# Nanobody design against a Bacillales ribosomal protein eL8/eL30/eS12/Gadd45 domain-containing protein

Target sequence: MKNDQWMSLLGLAARARKMISGEELVVKEIRNGKAKLVILAQDASHNTEKKITDKCKFYKVPLFKVEDRYLLGQAIGKDARVTVAVLDEGFAKKLQTLLD

Starting nanobody, numbered sequentially: AVQLQASGGGFVQPGGSLRLSCAASGFTSSTYYVGWFRQAPGKEREFVSAIFLDDGTTYYADSVKGRFTISRDNSKNTVYLQMNSLRAEDTATYYCAASFNTLIERFINGRVRYWGQGTQVTVSS

Backbone model:
């Protein structure tokens, strides 16, 4: 797994304000078509995982999982984050390549 | 660690049946696809069937619809492929595969992260 590469790119997306984090905000951006890719920590609660997965499946948004919330939070300069949405197609396409 | 263990392959006459099993371990939830691909000698690997373990939604390649049935056990640790009315063209190595990605189109196209060892199915008279 290429942890350093996807984390660096997600960090750039965060600094460019091309991503958001937090369960409710991610769901909102999935529903309105602005989320181009969603990342979910594997240690998210069952309820969060099911909600995010169901929304991504329904709205046809790519979903990828990463090891844990601390790794995901670290990538965007935060302590812990269970889920983020990338709002820019360019960042999203590159991240998919690194996360595949 | 995620592991997929496929079994149940064998030799069968045309018109016969086989049941493949895929035991999945190392997953922390059921919100993922498990399915089957196959590869005949000299051909590219192709999608056969998939199930989304959480809700039981199933998908089939056109070439197997009506003949193959994918299912899961109550524990959602094992997925089965019941193969009926087998034909010579079903001869292939069958691979169990799994993916967290929620887009079935990516699964069908083989964009899956986890692969099991193959099990041979041979249909011959």
């Amino acid at each position: 797994m290429k942890n350093d590469q996807w984390m660096s790119l997600l960090g750039l997306a965060a600094r460019a304000r091309k991503m958001i984090s937090g369960e409710e905000l991610v769901v909102k951006e999935i529903r309105n078509g602005k989320a181009k890719l969603v990342i979910l920590a594997q240690d998210a609660s069952h309820n969060t995982e099911k909600k995010i997965t169901d929304k991504c499946k329904f709205y046809k948004v790519p979903l990828f999982k990463v090891e844990d919330r601390y790794l995901l939070g670290q990538a965007i300069g935060k302590d812990a984050r269970v889920t983020v949405a990338v709002l820019d197609e360019g960042f999203a396409k590159k991240l998919q390549t690194l996360l595949d | 660690a995620v592991q997929l263990q496929a079994s149940g392959g064998g030799f069968v006459q045309p018109g016969g049946s086989l049941r493949l099993s895929c035991a999945a371990s190392g997953f922390t939830s059921s919100t993922y696809y498990v399915g089957w691909f196959r590869q005949a000698p000299g051909k590219e690997r192709e999608f056969v069937s998939a199930i989304f373990l959480d809700d039981g939604t199933t998908y089939y390649a056109d070439s197997v619809k009506g003949r193959f049935t994918i299912s899961r056990d109550n524990s959602k640790n094992t997925v089965y492929l019941q193969m009926n009315s087998l034909r010579a063209e079903d001869t292939a190595t069958y691979y169990c595969a799994a993916s967290f990605n929620t887009l079935i189109e990516r699964f069908i196209n083989g964009r899956v992260r986890y692969w099991g060892q193959g099990t041979q199915v041979t249909v011959s008279s």

Every structure and binding outcome described here was predicted by computation rather than measured.

## Variant 1: p.Thr102Tyr

Tyrosine replaced Thr102 in CDR3 of the starting nanobody, which had no reliable pose from which to read contacts. The mutation was predicted to diminish binding. The pose stayed uncertain, and the starting design remained the incumbent.

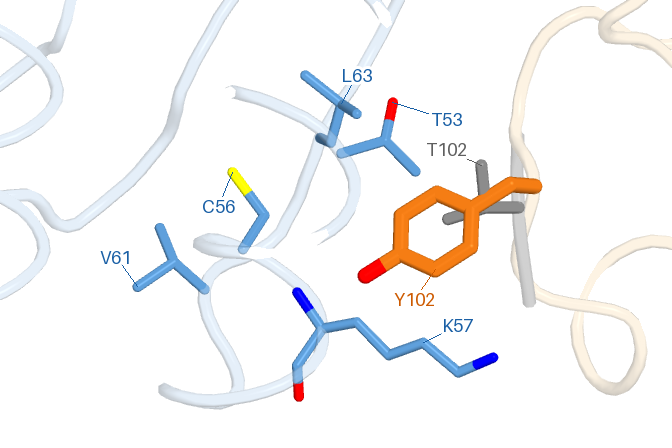
Overlay of p.Thr102Tyr, with the old side chain gray, the new one orange, and target residues including Cys56, Lys57 and Leu63 blue. Here and below, any dashes link polar atoms that lie close in one sampled model; a bond that most other predictions lack is treated as absent in the text.

## Variant 2: p.Ser29Trp, p.Arg106Asn

CDR1 Ser29 became tryptophan and CDR3 Arg106 became asparagine, neither having defined contacts. The pair was computed to be unfavorable. No dependable pose emerged to explain why.

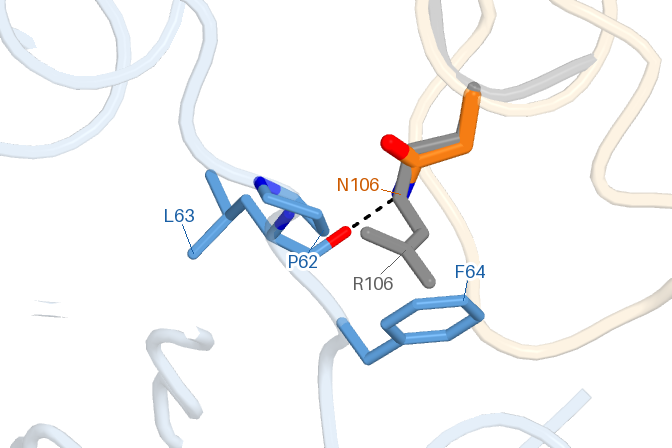
Overlay of p.Arg106Asn near target Pro62, Leu63 and Phe64.

## Variant 3: p.Asp54Ser

Serine removed the charge of the binder's Asp54, a CDR2 residue with no established partner. This was expected to hurt. The nanobody's placement remained unresolved, as did the cause.

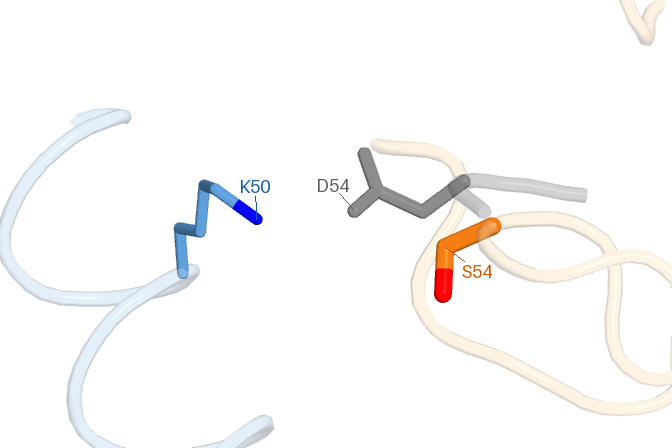
The p.Asp54Ser mutation beside target Lys50.

## Variant 4: p.Phe52Tyr, p.Thr102Val

CDR2 Phe52 gained a hydroxyl, while CDR3 Thr102 traded its hydroxyl for a methyl group; neither had assignable contacts. Together they were predicted to boost binding, and this variant became the incumbent.

A credible pose appeared, with Tyr52 against target Lys57 and Val102 nestled among target Cys56, Lys57 and Leu63. Valine plausibly suited this largely nonpolar patch better than polar threonine or bulky tyrosine, although neither mutation was tested alone.

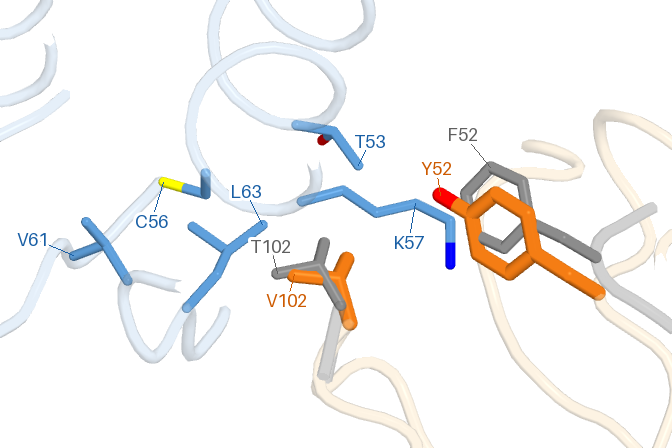
The p.Phe52Tyr and p.Thr102Val mutations with target Cys56, Lys57 and Leu63.

## Variant 5: p.Tyr33Arg, p.Phe100Met, p.Leu103Lys

CDR1 Tyr33 had hydrogen-bonded to target Lys57. In CDR3, Phe100 had rested on target Gln42 and Lys65, and Leu103 on target Lys60, Val61 and Pro62. Replacing all three was predicted to be very harmful. The pose became unreliable, perhaps because two new positive charges faced a lysine-rich surface.

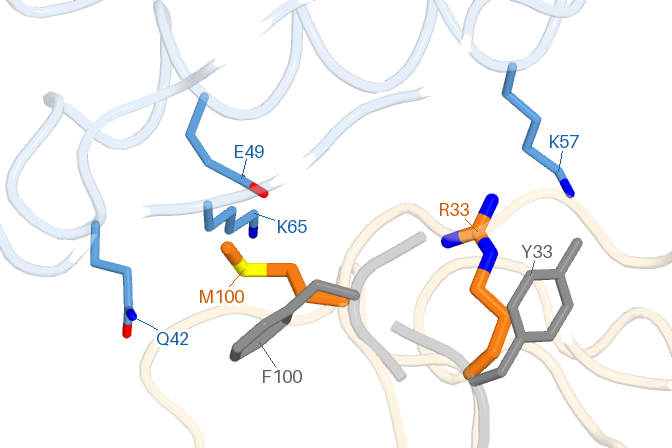
Overlay of p.Tyr33Arg and p.Phe100Met near target Gln42, Glu49, Lys57 and Lys65.

## Variant 6: p.Phe100Glu

Glutamate replaced the CDR3 ring that had lain against target Gln42 and Lys65. The change was computed to be favorable and was carried forward. Binder Glu100 kept the packing against Lys65 and added a hydrogen bond to Gln42. An acidic hydrogen-bond acceptor probably matched this amide and positive charge better than phenylalanine had.

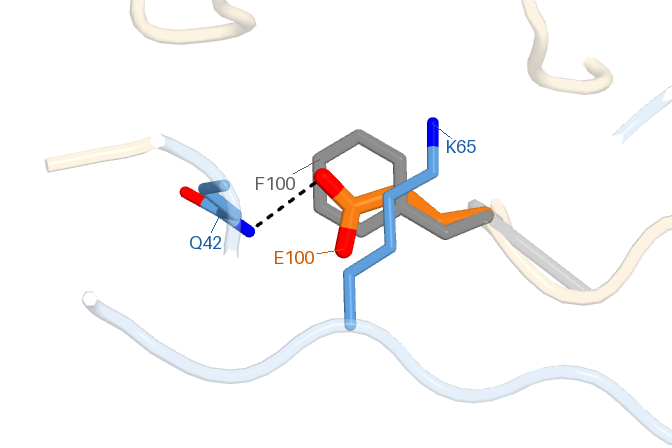
The p.Phe100Glu mutation with target Gln42 and Lys65.

## Variant 7: p.Leu103Gly, p.Gly110Lys

Within CDR3, glycine replaced Leu103, which had covered target Lys60, Val61 and Pro62, and lysine replaced Gly110, which had no persistent contact. The combination was predicted to diminish binding sharply. No trustworthy pose remained, possibly because glycine removed the leucine's packing and loosened the loop.

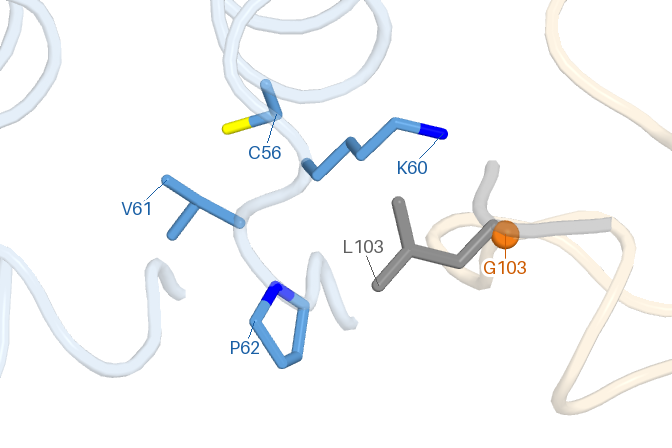
Overlay of p.Leu103Gly near target Lys60, Val61 and Pro62.

## Variant 8: p.Thr31Val, p.Tyr33Phe, p.Asp54Pro

In CDR1, Thr31 had hydrogen-bonded to target Glu49 and Lys65, and Tyr33 to target Lys57. Binder Asp54 had formed a salt bridge with target Lys50 while lying near the target's own Asp54. Making all three nonpolar was expected to hurt.

None of the replacements held a steady contact, and binder Ser29 lost its bond to target Glu49. Binder Tyr32 picked up bonds to target Glu49 and Lys65, apparently too little to replace the polar network.

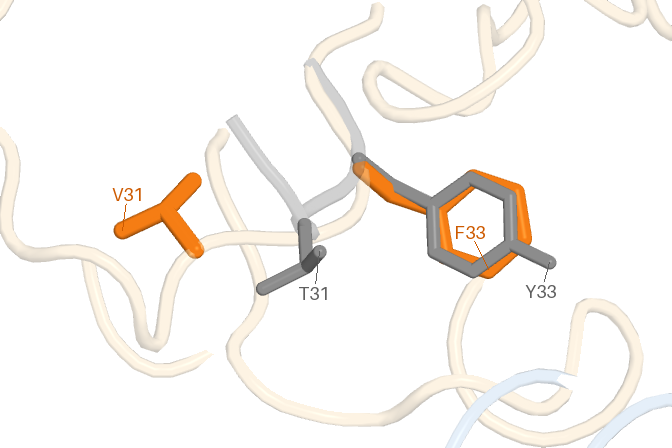
Overlay of p.Thr31Val and p.Tyr33Phe, with no target residue close enough to draw.

## Variant 9: p.Thr31His

Histidine replaced CDR1 Thr31, which had bonded to target Glu49 and Lys65 and packed against Glu49 and Thr53. This mutation was predicted to be harmful.

His31 kept the Glu49 bond and Thr53 packing but lost the Lys65 bond. Binder Glu100 gained a salt bridge to target Lys65 yet approached the like-charged Glu49, and Leu103 lost contact with target Val61. The larger ring may have shifted the surrounding fit.

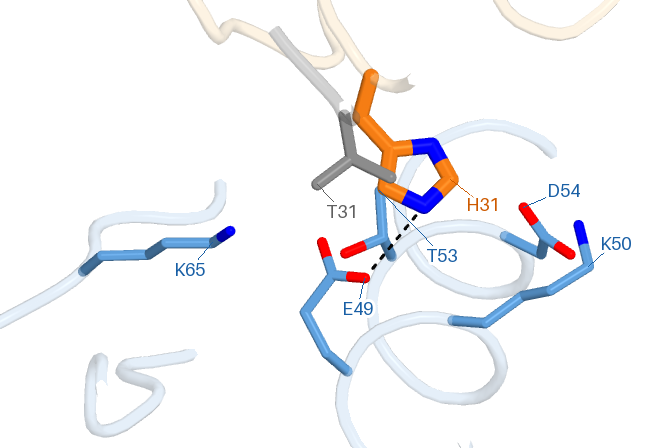
The p.Thr31His mutation with target Glu49, Thr53 and Lys65.

## Variant 10: p.Tyr52Glu, p.Asp54Trp, p.Arg106Thr

In CDR2, Tyr52 had leaned on target Lys57 and Asp54 had paired with target Lys50. CDR3 Arg106 had hydrogen-bonded to target Gln96 and formed a salt bridge with target Asp100. The three mutations were computed to be strongly unfavorable. The pose became uncertain, plausibly because two salt bridges and an aromatic contact went at once.

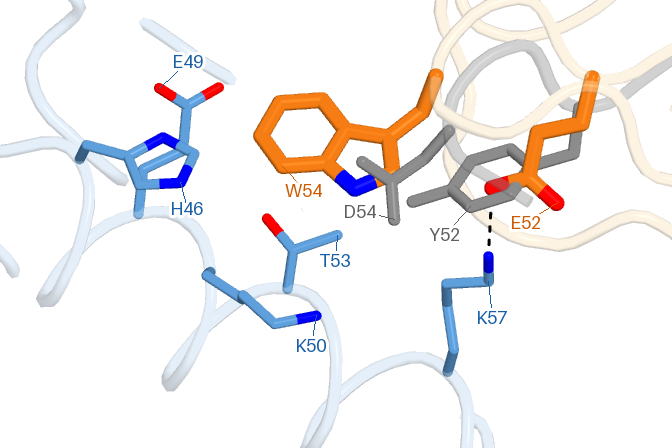
The p.Tyr52Glu and p.Asp54Trp mutations with target Lys50, Thr53 and Lys57.

## Variant 11: p.Ser30Asp, p.Leu103Gly

Aspartate replaced CDR1 Ser30, which had no lasting partner, and glycine again replaced the CDR3 leucine lying over target Lys60 to Pro62. This pairing was expected to hurt badly. The binder could no longer be placed reliably, and the parallel with variant 7 pointed toward the missing leucine.

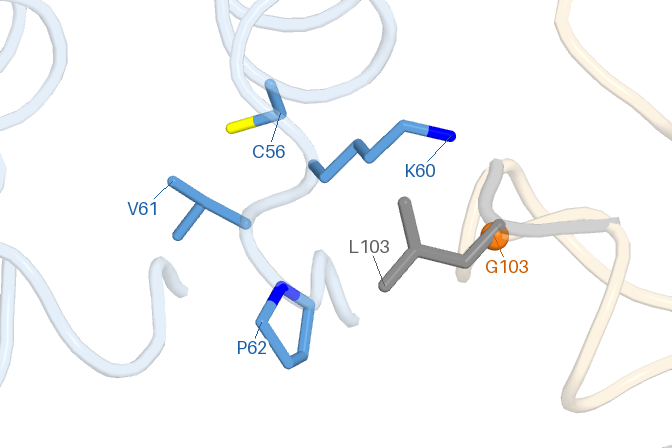
Overlay of p.Leu103Gly beside target Cys56, Lys60, Val61 and Pro62.

## Variant 12: p.Ser30Asp, p.Thr31Ser, p.Gly110Lys

CDR1 Ser30 and CDR3 Gly110, both without stable contacts, gained charges. Thr31, which had touched target Glu49, Thr53 and Lys65, lost its methyl group. The set was predicted to be helpful and gave the new incumbent.

Ser31 hydrogen-bonded to target Glu49 and Thr53, giving up Lys65, and binder Ser29 gained packing against Glu49. Asp30 and Lys110 made no steady contacts. The smaller serine may have let CDR1 settle closer, though its contribution was not isolated. Tolerance of the other two mutations further implicated p.Leu103Gly in variants 7 and 11.

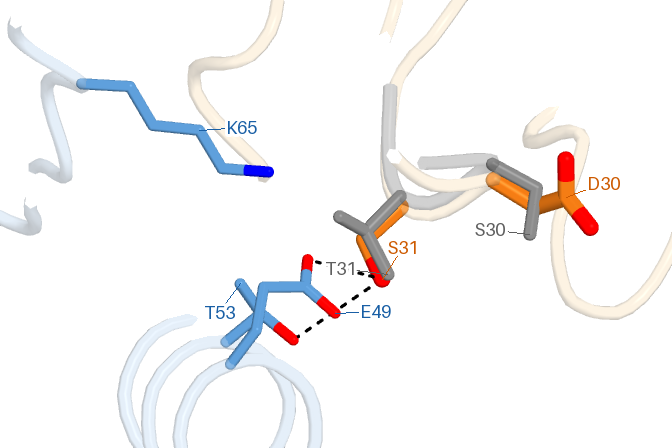
The p.Ser30Asp and p.Thr31Ser mutations with target Glu49, Thr53 and Lys65.

## Variant 13: p.Ser29His, p.Glu100Asp

CDR1 Ser29 had hydrogen-bonded to target Glu49 and Lys65, and CDR3 Glu100 to target Gln42. Enlarging the first and shortening the second was predicted to diminish binding greatly.

His29 kept only the Lys65 bond, and the new aspartate no longer bonded to Gln42. Binder Thr28 and Ser31 also lost their respective bonds to target Gln42 and Thr53. Crowding and reduced reach may both have contributed.

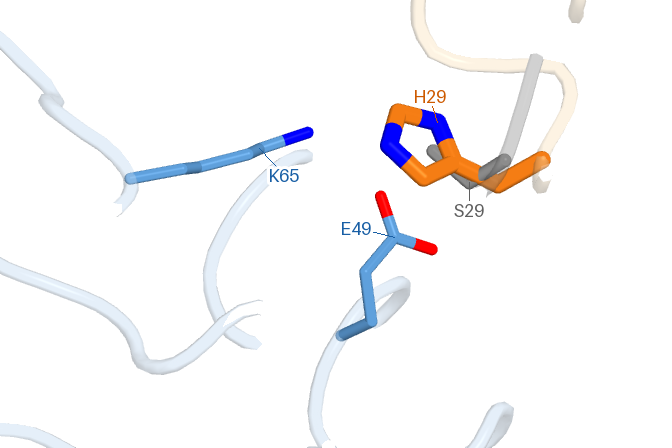
The p.Ser29His mutation beside target Glu49 and Lys65.

## Variant 14: p.Ser29Asp, p.Tyr59Phe, p.Asn101Met

Binder Ser29 had bridged target Glu49 and Lys65, CDR2 Tyr59 had grazed target Lys57, and CDR3 Asn101 had bonded to the backbone of target Leu63. Their replacement was computed to be highly unfavorable. No clear pose survived. Aspartate may have repelled Glu49, while methionine lacked asparagine's hydrogen-bonding amide.

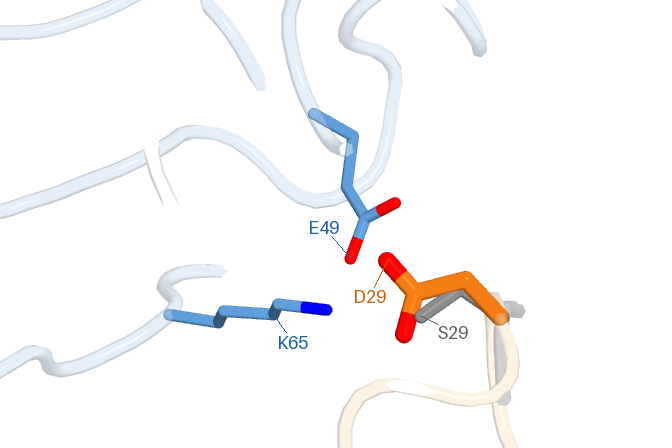
Overlay of p.Ser29Asp near target Glu49 and Lys65.

## Variant 15: p.Thr28Leu, p.Tyr52Gln, p.Arg111Asn

CDR1 Thr28 had bonded to target Gln42, CDR2 Tyr52 had pressed against target Lys57, and CDR3 Arg111 had only brushed target Asp100. These mutations were predicted to be severely harmful. The pose became doubtful, with the lost threonine hydroxyl and tyrosine ring the likelier causes.

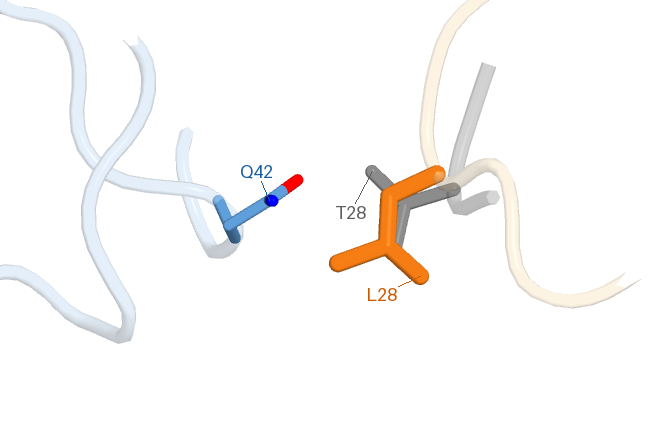
Overlay of p.Thr28Leu beside target Gln42.

## Variant 16: p.Tyr59His, p.Arg113Thr

Histidine replaced CDR2 Tyr59, at the fringe of target Lys57, and threonine replaced CDR3 Arg113, which had bonded to the backbone of target Lys65 and Leu99. The pair was expected to hurt considerably. The complex lost its defined arrangement, perhaps because threonine was too short to reach those backbone groups.

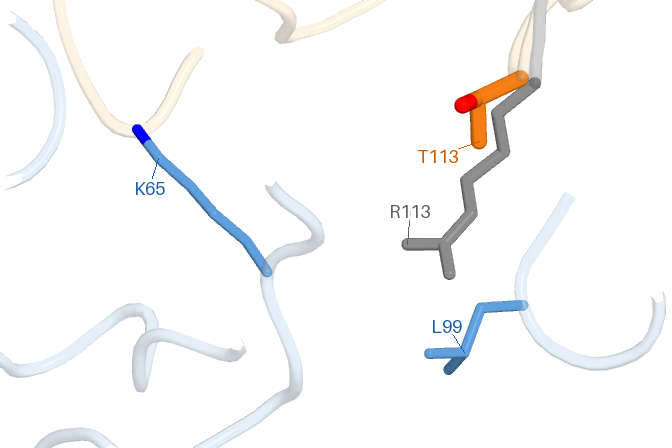
Overlay of p.Arg113Thr near target Lys65 and Leu99.

## Variant 17: p.Ser29Tyr, p.Asn101Tyr

Tyrosines replaced CDR1 Ser29, the partner of target Glu49 and Lys65, and CDR3 Asn101, which had held the target's Leu63 backbone. They were predicted to diminish binding substantially.

Tyr29 bonded instead to the backbone of target Gln42 and Ala44, while Tyr101 lay against target Phe64 and bonded to target Asp100. Binder Ser31 lost its bond to target Thr53, and Glu100 its packing on target Lys65. The rings seemingly displaced contacts worth more than those they made.

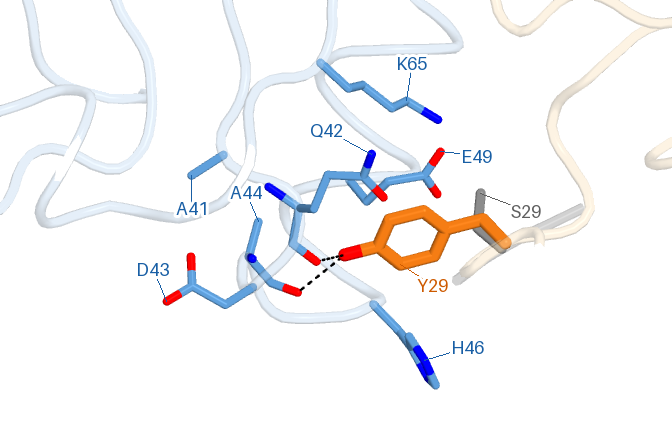
The p.Ser29Tyr mutation with target Gln42, Ala44, His46, Glu49 and Lys65.

## Variant 18: p.Tyr52Leu, p.Glu100Tyr, p.Arg111Ser

CDR2 Tyr52 had contacted target Lys57. In CDR3, Glu100 had engaged target Gln42 and Lys65, and Arg111 had skimmed target Asp100. Changing them together was computed to be very unfavorable. No reliable pose remained. Because a ring at binder position 100 had supported a pose in variant 4, losing Tyr52 may have mattered too.

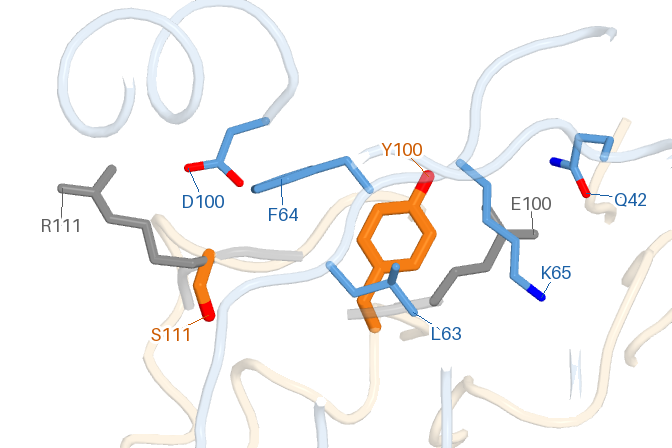
Overlay of p.Glu100Tyr and p.Arg111Ser near target Gln42, Lys65 and Asp100.

## Variant 19: p.Arg106Tyr

Tyrosine replaced CDR3 Arg106, which had bonded to target Gln96 and paired with target Asp100. This was predicted to be harmful. Tyr106 kept the Gln96 bond and packed against target Pro62 and Phe64, but the salt bridge disappeared, as did binder Asn101's bond to target Leu63. The added packing apparently could not offset those losses.

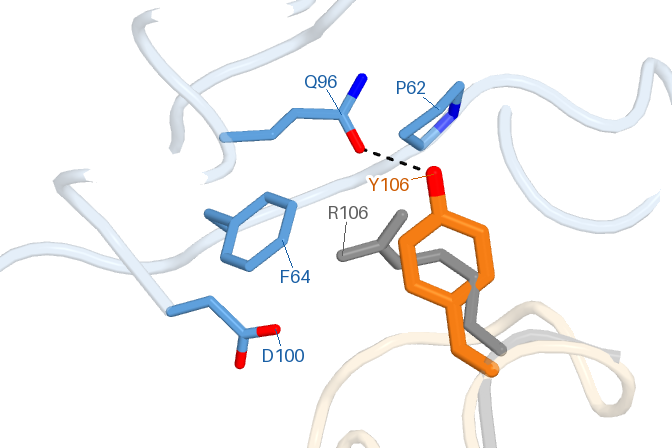
The p.Arg106Tyr mutation with target Pro62, Phe64, Gln96 and Asp100.

## Final design

Variant 12 was the best overall and was predicted to bind far better than the start. It carried p.Ser30Asp, p.Thr31Ser, p.Phe52Tyr, p.Phe100Glu, p.Thr102Val and p.Gly110Lys.

Final sequence: AVQLQASGGGFVQPGGSLRLSCAASGFTSDSYYVGWFRQAPGKEREFVSAIYLDDGTTYYADSVKGRFTISRDNSKNTVYLQMNSLRAEDTATYYCAASENVLIERFINKRVRYWGQGTQVTVSS

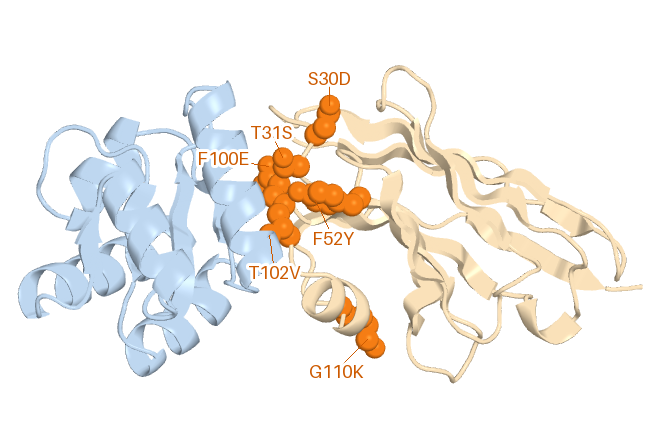
The final complex, with the target pale blue, the binder pale orange and side chains differing from the start as orange spheres.

## What the target wanted from a binder

The predictions favored nonpolar CDR3 side chains, with Val102 against target Cys56 and Lys57, and Leu103 over target Lys60 to Pro62. Target Lys57 also took an aromatic contact from Tyr52 and a hydrogen bond from Tyr33. Small hydroxyl-bearing residues at binder positions 28, 29 and 31 suited target Gln42, Glu49, Thr53 and Lys65.

The preferred charges were complementary, placing binder Asp54 by target Lys50, Glu100 by target Gln42 and Lys65, and Arg106 by target Asp100. Binder Asn101 and Arg113 supplied hydrogen bonds to the target backbone.

Single mutations within a defined pose supported the preferences only at binder positions 31, 100 and 106; the rest relied mainly on combined mutations and modelled contacts. With that caution, the predictions argued against bulky residues at binder positions 29 and 31, glycine or lysine at 103, losing the ring at 52, and trading established hydrogen bonds or salt bridges for extra packing.